The starting design is a nanobody of 118 residues, modelled against a mostly helical face of a nucleotidyltransferase substrate binding protein from an Alphaproteobacteria bacterium. Nothing here rests on measurement: every structure and every effect on binding is a prediction.

The target sequence: MSERWKQRFENFEKAYSVLADALYADFSDLSDLEKMGCIQAFEITFELSWKVMKDYLIYSGVKLIEITPRKVIQEAMAAGLIQDGDMWLNMLKNRNLTSHTYDESHILSGVEMIETDYLPHISALYEYLKGQNDG

The starting nanobody: QVKLEESGGGLVQAGGSLRLSCAASGSVSSIRVMGWFRQAPGKEREFVADIIVFPGITYYADSVKGRFTIYRDNYKNTVYLQMNSLKPEDTAVYYCNARLFSRRLQYWGQGTQVTVSS

Here is the predicted structure of the unmutated complex.
């Protein structure tokens, strides 16, 4: 039996895996195109992360009156699905890192921010949902 | 801080098998990649295998691909290296490594000796 959130989780897991694989390479060896690919992989992974939160909260019986990324993140925090809701809202604010004119230093700092500031939170969500999916 | 403790090294004949273990303790939540490197006498330390903590994607040096398998026990924060079809060229001190992707934060174990006799 496949619940809606588990179908969404499969897509989130695939996107998270692409991001993790892209970040595995030594940053000093990545071309600018590869760095932009890491940023795009993050943006896709983030979109799927709040959507899987939405589907999981609905599955868990939470009534979502307003379905926006911001409201979903707030309800996920209240339900204990995520920690540090302020960081998740920061990710939401910064999710479109590819809309800028090319600037090598901006691209590099974007990749570094993803690894240091954002990925720990996405990883925690992944680990929790993986445990729920397997159980 | 993270502490890494290796075990499972030893002496084995060519064609044999060994399983190395690396137990991580401390502030392990910051670690994204765990893996194994090895250093033969007089040589540079070289990459053997890595695993991304989640979702468990693995990478291998060409010289060990198909013979070695890395895997992880999430609940024990332990990474294993199953080494099959061992060759004398595999003789080295094997070091466990744990790090961020960027390698800005990186930890090493003390090493475990693997000796493969002809």
């Amino acid at each position: 039996m496949s619940e809606r959130w588990k179908q969404r989780f499969e897509n989130f897991e695939k996107a998270y895996s692409v991001l993790a694989d892209a970040l595995y390479a030594d940053f000093s060896d990545l071309s600018d195109l590869e760095k932009m690919g890491c940023i795009q992989a993050f943006e896709i992974t983030f979109e799927l992360s709040w959507k899987v939160m939405k589907d999981y909260l609905i599955y868990s019986g939470v009534k979502l009156i307003e379905i926006t990324p911001r409201k979903v993140i707030q309800e996920a925090m209240a339900a204990g699905l995520i920690q540090d809701g302020d960081m998740w809202l920061n990710m939401l604010k910064n999710r479109n890192l590819t809309s800028h004119t090319y600037d090598e230093s901006h691209i590099l700092s974007g990749v570094e921010m993803i690894e240091t500031d954002y990925l720990p939170h996405i990883s925690a969500l992944y680990e929790y949902l993986k445990g729920q999916n397997d159980g | 801080q993270v502490k890494l403790e290796e075990s499972g090294g030893g002496l084995v004949q060519a064609g044999g098998s060994l399983r190395l273990s690396c137990a991580a303790s401390g502030s392990v939540s910051s670690i994204r990649v765990m893996g194994w490197f090895r250093q033969a006498p007089g040589k540079e330390r070289e990459f053997v295998a890595d695993i991304i903590v989640f979702p468990g994607i693995t990478y291998y040096a060409d010289s060990v691909k198909g013979r070695f398998t890395i895997y992880r026990d999430n609940y024990k924060n332990t990474v294993y290296l199953q080494m099959n079809s061992l060759k004398p060229e595999d003789t080295a001190v094997y070091y466990c490594n744990a790090r961020l992707f960027s390698r800005r934060l990186q930890y090493w174990g003390q090493g475990t000796q693997v000796t493969v006799s002809s």

Numbering runs sequentially along each chain, without an antibody scheme. The target's Tyr24 is a useful landmark, surrounded by the binder's Val33, Asp50, Ile52, Tyr59 and Phe101. In CDR2, Phe54 and Pro55 reach target Tyr16 and Tyr126, while in CDR3, Phe101 and Ser102 hydrogen-bond to target Glu115. Each step makes substitutions in the current lead, the best design so far, and is judged against it.

## Step 1: I52F and R104N

We begin with I52F and R104N, which together rank far worse. The binder's Ile52 rests against target Ala20 and Tyr24, whereas its Arg104 only grazes target Glu112. An aromatic ring may fit poorly in the isoleucine's place, but the variant has no reliable placement in which to check that. We keep the starting design.

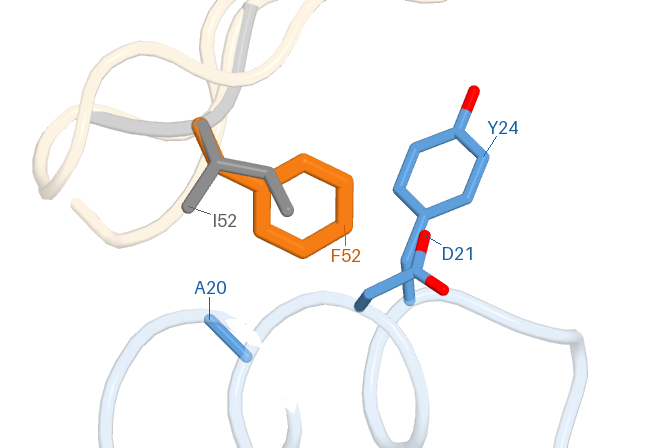
I52F, with the variant laid onto the earlier pose, shows the old side chain in gray, the new one in orange, and target Ala20, Asp21 and Tyr24 in blue. Only one of the repeated predictions is pictured each time, with dashes for its possible hydrogen bonds; the discussion ignores those that don't recur across predictions.

## Step 2: I57K and F101L

The pair I57K and F101L is strongly disfavored by the calculation. In the current lead, Ile57 touches target Ser17, and Phe101 spreads across target Ala20, Leu23, Tyr24, Glu115 and Leu119. Leucine may cover too little of that largely nonpolar patch, or the new charge may be unwelcome. The variant's own contacts are uncertain.

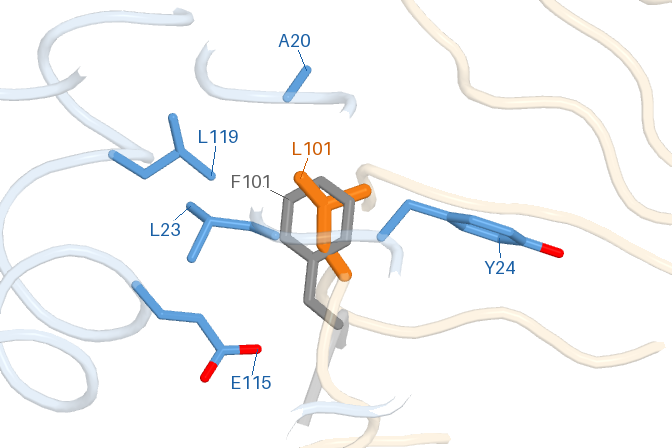
F101L is shown among target Ala20, Leu23, Tyr24, Glu115 and Leu119.

## Step 3: D50W and Y59M

With D50W and Y59M, predicted affinity decreases sharply. The binder's Asp50 hydrogen-bonds to target Tyr24, and its Tyr59 leans on the same residue while bonding to target Asp21. Bulky tryptophan and methionine, which has no hydroxyl, are unlikely to reproduce those bonds. That could be why no convincing complex emerges.

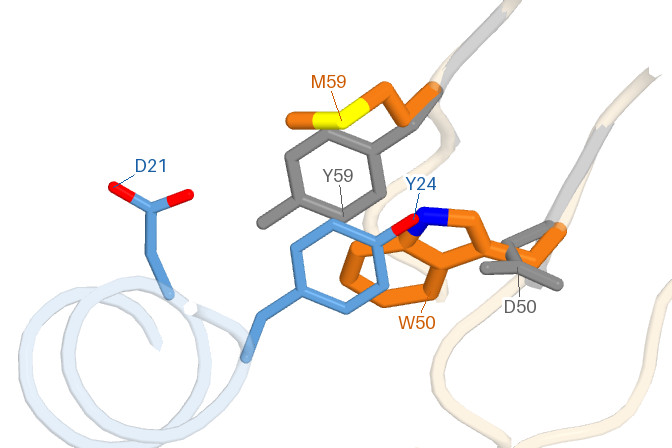
D50W and Y59M are overlaid on the earlier pose beside target Asp21 and Tyr24.

## Step 4: I52T and Y59V

Next come I52T and Y59V, and they underperform badly in silico. Both original side chains touch target Tyr24, and both replacements are smaller. The variant cannot be placed with confidence, but it plausibly leaves that ring less covered, and valine cannot supply the side-chain hydrogen bond to target Asp21.

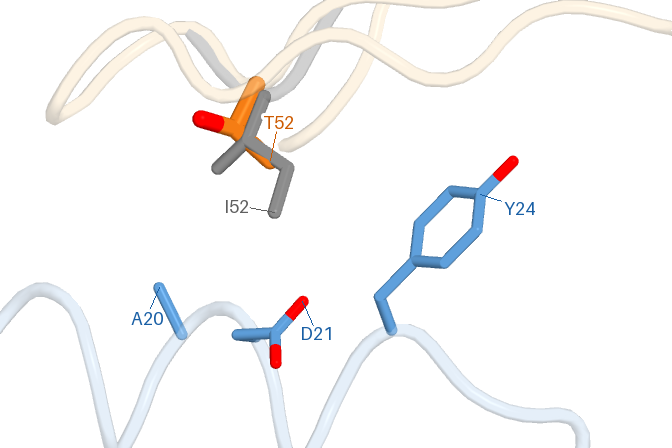
I52T is laid onto the earlier pose near target Ala20, Asp21 and Tyr24.

## Step 5: I52G and L100F

Combining I52G with L100F is predicted to impair binding severely. Glycine removes the side chain that meets target Ala20 and Tyr24, while phenylalanine adds bulk where the binder's Leu100 just brushes target Glu115. No dependable arrangement results. Larger, more polar and smaller replacements for Ile52 have now all lost, which suggests a close fit, although each came with another substitution.

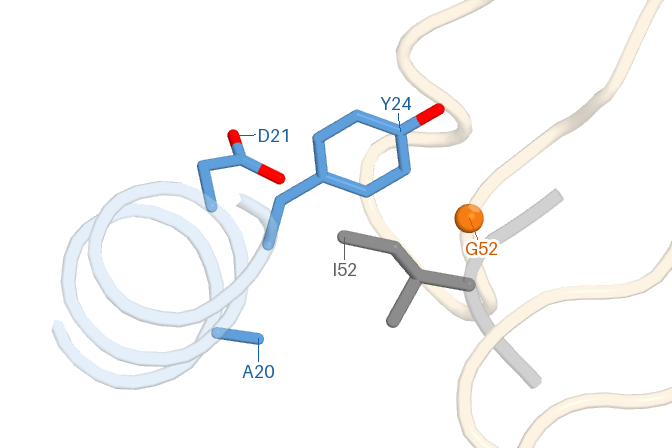
I52G appears with target Ala20, Asp21 and Tyr24.

## Step 6: I57F

The single substitution I57F ranks better and becomes the current lead. Where isoleucine touches target Ser17, phenylalanine reaches Asp21 as well.

The whole nanobody also shifts. Its Arg32, in CDR1, now forms a salt bridge with target Glu115 and a hydrogen bond to the backbone of target Leu23. In exchange, the binder's Val33 leaves target Tyr24, and its Phe54 loses a backbone hydrogen bond to target Tyr16 and contact with Glu127. The gain may owe as much to this new seating as to the ring itself.

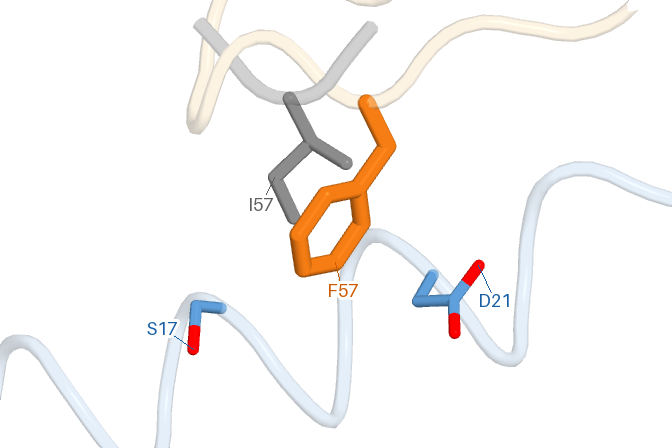
I57F is shown beside target Ser17 and Asp21.

## Step 7: R32F and F101Y

On this background, R32F with F101Y ranks far worse. Phenylalanine cannot make Arg32's salt bridge or its hydrogen bond to the target backbone. Tyrosine adds a hydroxyl to the binder's Phe101, which since the shift lies against target Leu119, Pro120 and Ser123. With no trustworthy model of the complex, this pair alone cannot tell us which change matters.

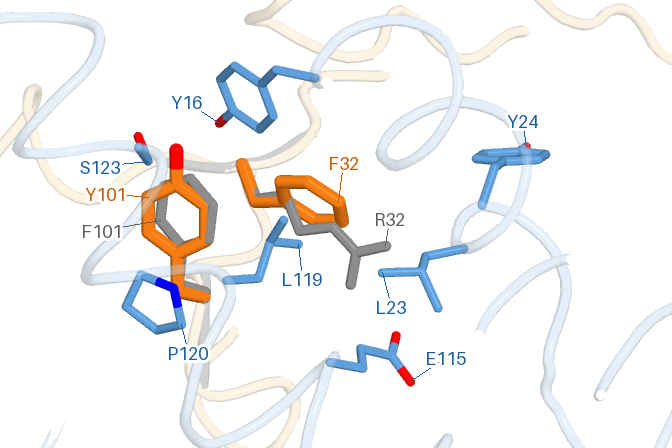
R32F and F101Y are overlaid on the earlier pose, with target residues including Leu23, Glu115, Leu119 and Ser123.

## Step 8: R32F

Taken alone, R32F is heavily disfavored by the calculation, so it is enough to produce a loss like the previous one. Arginine offers target Leu119 a hydrocarbon stem while its charged tip engages target Glu115 and the Leu23 backbone. A phenyl ring can offer only nonpolar surface, and the variant finds no clear seat.

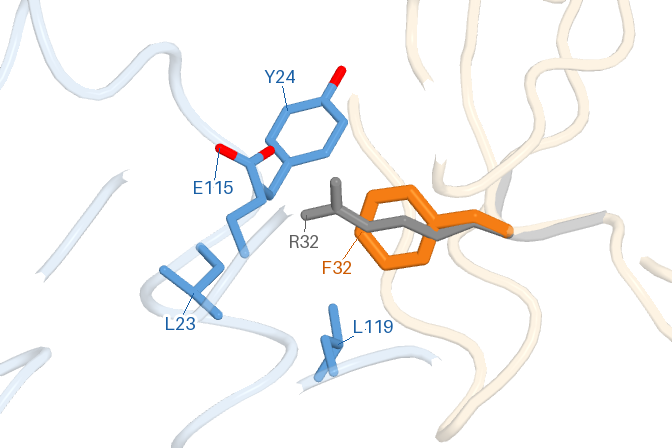
R32F is laid onto the earlier pose among target Leu23, Tyr24, Glu115 and Leu119.

## Step 9: R32L

With R32L, predicted affinity again decreases steeply. Leucine is smaller than phenylalanine and not aromatic, yet the placement is again unresolved. The likelier problem is therefore what both lack, a positive group that donates hydrogen bonds. The I57F design remains the current lead.

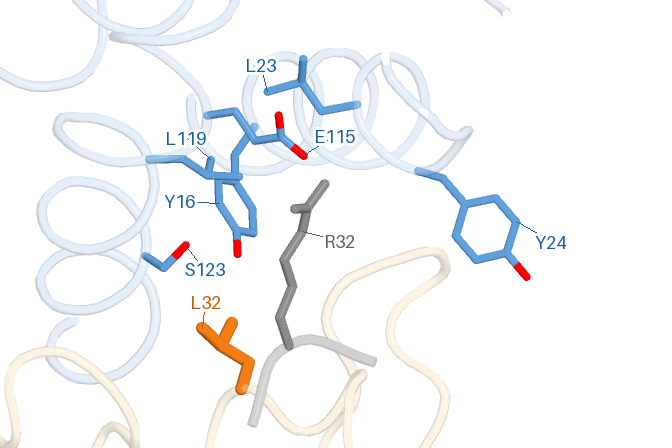
R32L is shown with target residues including Leu23, Tyr24, Glu115 and Leu119.

## Step 10: F54L and F101Y

Together, F54L and F101Y are predicted to improve binding, and both are carried forward. The binder's Phe54 touches target Glu13, Tyr16, Ser17 and Tyr126. Leucine keeps Tyr16 and Tyr126, trades the others for Ser123 and Glu127, and recovers the backbone hydrogen bond to Tyr16. The binder's Tyr101 retains target Leu119, Pro120 and Ser123 and adds a hydrogen bond to that serine, as suits a nonpolar patch with a polar edge.

Elsewhere, the binder's Arg32 gains a bond to the backbone of target Ala20, and its Pro55 settles against target Tyr16 and Tyr126. Some close contact is lost, between binder Ile52 and target Ala20, and from binder Arg32 and Arg103 to target Glu115, though both arginines form salt bridges there. We cannot divide the credit between the substitutions.

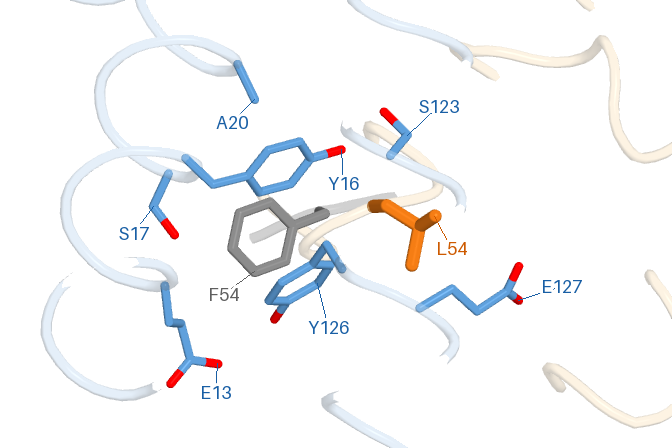
F54L is shown with target residues including Tyr16, Ser123, Tyr126 and Glu127.

## Step 11: R32F

Applied to the new lead, R32F underperforms in silico by a wide margin. The arginine now bonds to the target backbone at both Ala20 and Leu23, besides pairing with Glu115. Phenylalanine can do none of this, which probably explains why the variant has no well-defined position.

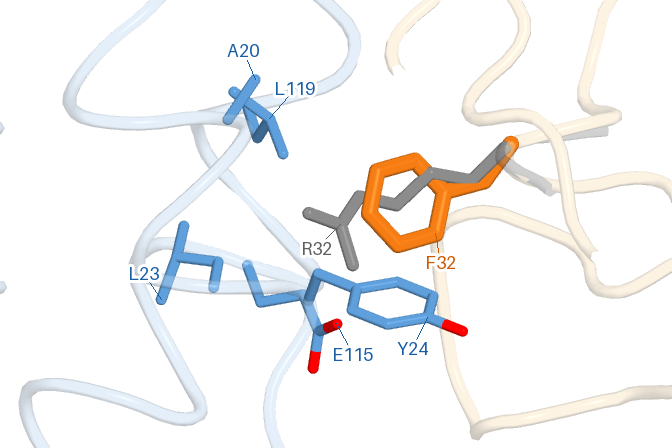
R32F is overlaid on the earlier pose with target Ala20, Leu23, Tyr24, Glu115 and Leu119.

## Step 12: R32F and L105E

Pairing R32F with L105E also ranks far worse. The binder's Leu105 has no consistent contact with the target, and glutamate there does not restore a credible complex. Losing the arginine is sufficient explanation, so we learn little about position 105.

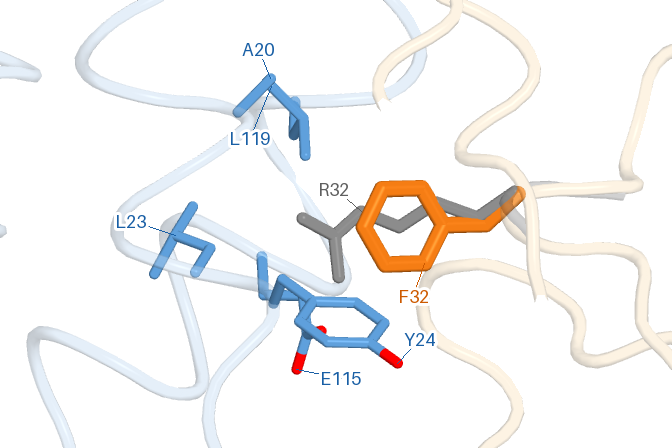
R32F, from this paired variant, is laid onto the earlier pose near target Ala20, Leu23 and Glu115.

## Step 13: Y101H and R103I

The calculation strongly disfavors Y101H with R103I. In the current lead, Arg103 hydrogen-bonds to the backbone of target Leu23 and Ala25, lies against Phe27, and forms a salt bridge with Glu115. Isoleucine gives up that polar chemistry, and histidine offers a smaller ring to target Leu119 and Pro120. Either could be costly, and the new contacts cannot be read reliably.

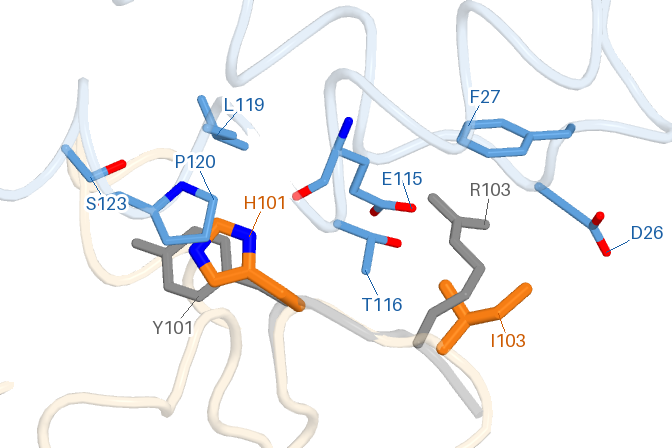
Y101H and R103I are overlaid on the earlier pose, with target residues including Phe27, Glu115, Leu119 and Ser123.

## Step 14: D50Q and L54I

Now take D50Q and L54I, which are predicted to impair binding greatly. Glutamine lengthens and neutralizes the side chain that bonds to target Tyr24. Isoleucine branches closer to the backbone than leucine, just where the binder's backbone bonds to target Tyr16. These modest changes may upset a precise geometry, though the complex is too uncertain to confirm it.

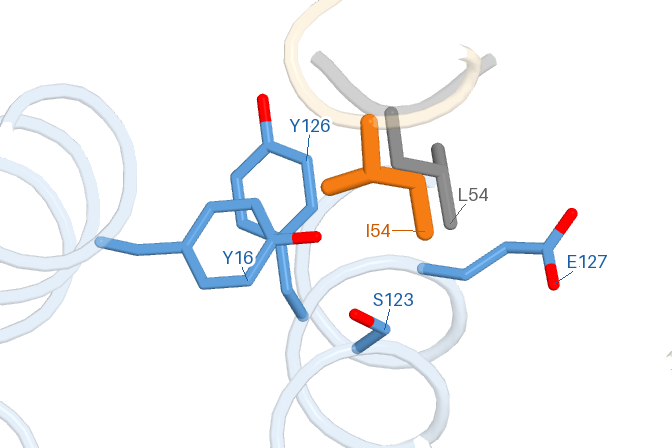
L54I is laid onto the earlier pose beside target Tyr16, Ser123, Tyr126 and Glu127.

## Step 15: R32I and P55A

The variant with R32I and P55A ranks far worse. Here the nanobody adopts a different pose. Its residue 32 leaves target Ala20, Leu23 and Glu115 for Pro120 and Ser123, and its residue 55 leaves target Tyr16, Ser17 and Tyr126 for Gln83. Losing the arginine's anchoring may drive the move, perhaps helped by a more flexible loop without proline. The current lead stays.

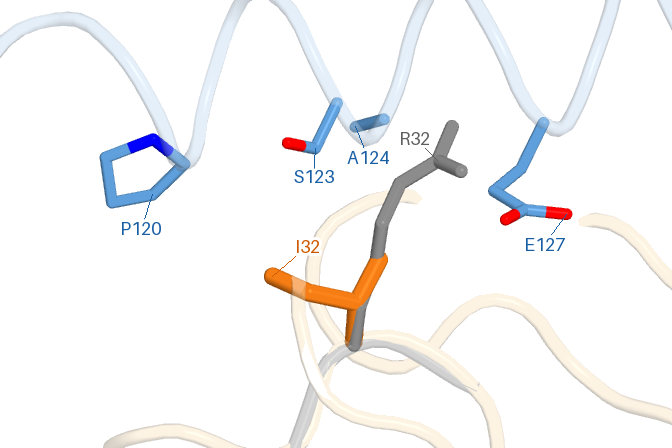
R32I is shown with the old binder laid onto the new pose, near target Pro120, Ser123, Ala124 and Glu127.

## Step 16: Y101T and R103Q

With Y101T and R103Q, predicted affinity decreases a great deal. Threonine keeps a hydroxyl but lacks the ring that covers target Leu119 and Pro120. Glutamine can donate hydrogen bonds but cannot form a salt bridge with target Glu115. No secure placement emerges, suggesting that polar groups alone cannot stand in for this combination of shape and charge.

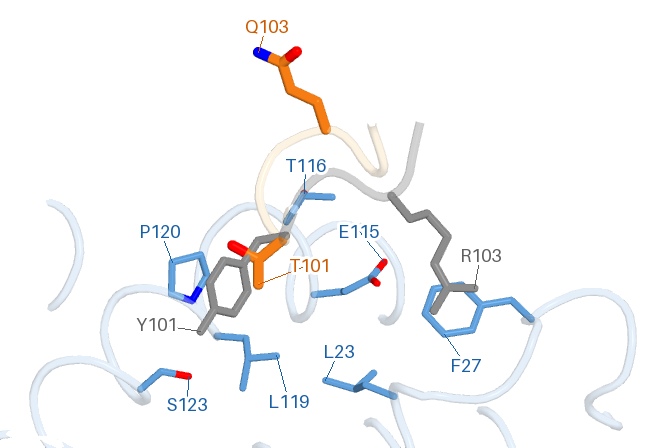
Y101T and R103Q appear with target residues including Leu23, Phe27, Glu115, Leu119 and Ser123.

## Step 17: V53I and F57I

The combination of V53I and F57I outperforms the current lead in silico and is kept. Binder position 53 has no persistent target contact before or after, and position 57, back to its original isoleucine, still touches target Ser17 and Asp21. These local contacts do not explain the gain. Elsewhere, the binder's Ile52 regains target Ala20 and its Arg103 fits more closely against target Glu115, so a subtle adjustment of the loops may be responsible.

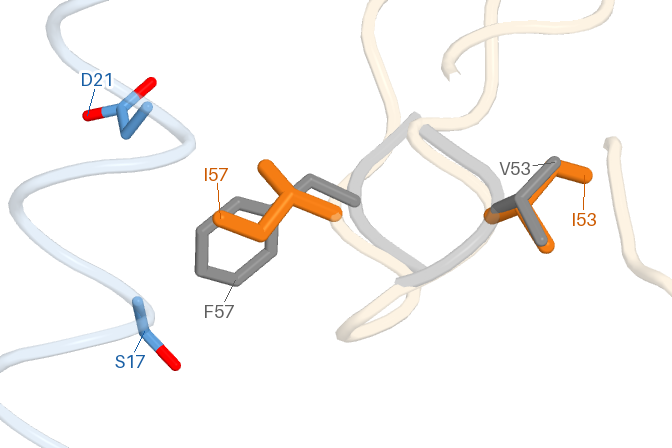
V53I and F57I are shown with target Ser17 and Asp21.

## The best design and what the target wants

The design from step 17 is the best overall, ranking far better than the start with a confidently predicted interface. Its net substitutions are V53I, F54L and F101Y. Although I57F is undone, the Arg32 salt bridge that arrived with it persists.

The final sequence: QVKLEESGGGLVQAGGSLRLSCAASGSVSSIRVMGWFRQAPGKEREFVADIIILPGITYYADSVKGRFTIYRDNYKNTVYLQMNSLKPEDTAVYYCNARLYSRRLQYWGQGTQVTVSS

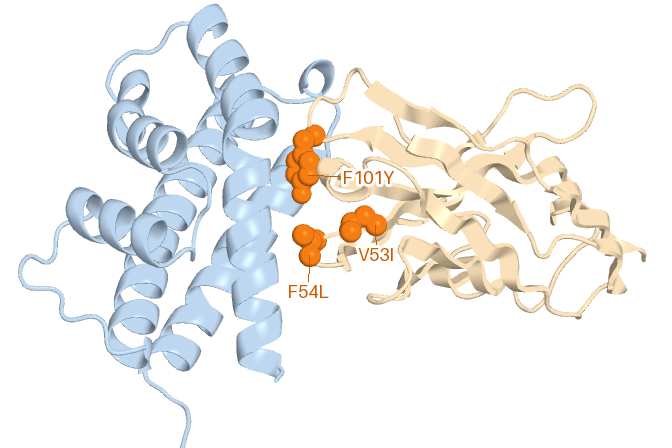
The whole final complex shows the target in pale blue and the binder in pale orange, with side chains that differ from the start as orange spheres.

The predictions favor arginines at binder positions 32 and 103, pairing with target Glu115 and bonding to the backbone around Leu23. The case for Arg32 is firmest, because it was replaced on its own. Around target Tyr24, they favor aliphatic side chains at 33 and 52, with Asp50 bonding to that tyrosine and Tyr59 to target Asp21. Leucine and proline at 54 and 55 suit target Tyr16 and Tyr126, and tyrosine at 101 covers target Leu119 and Pro120 while bonding to Ser123. Position 57 accommodates either isoleucine or phenylalanine, with isoleucine preferred in combination with Ile53.

Above all, the predictions argue against nonpolar replacements for Arg32. On the weaker evidence of paired substitutions, they also discourage resizing Ile52, removing the charge at 103, shrinking the ring at 101, and disturbing the hydrogen-bonding side chains at 50 and 59.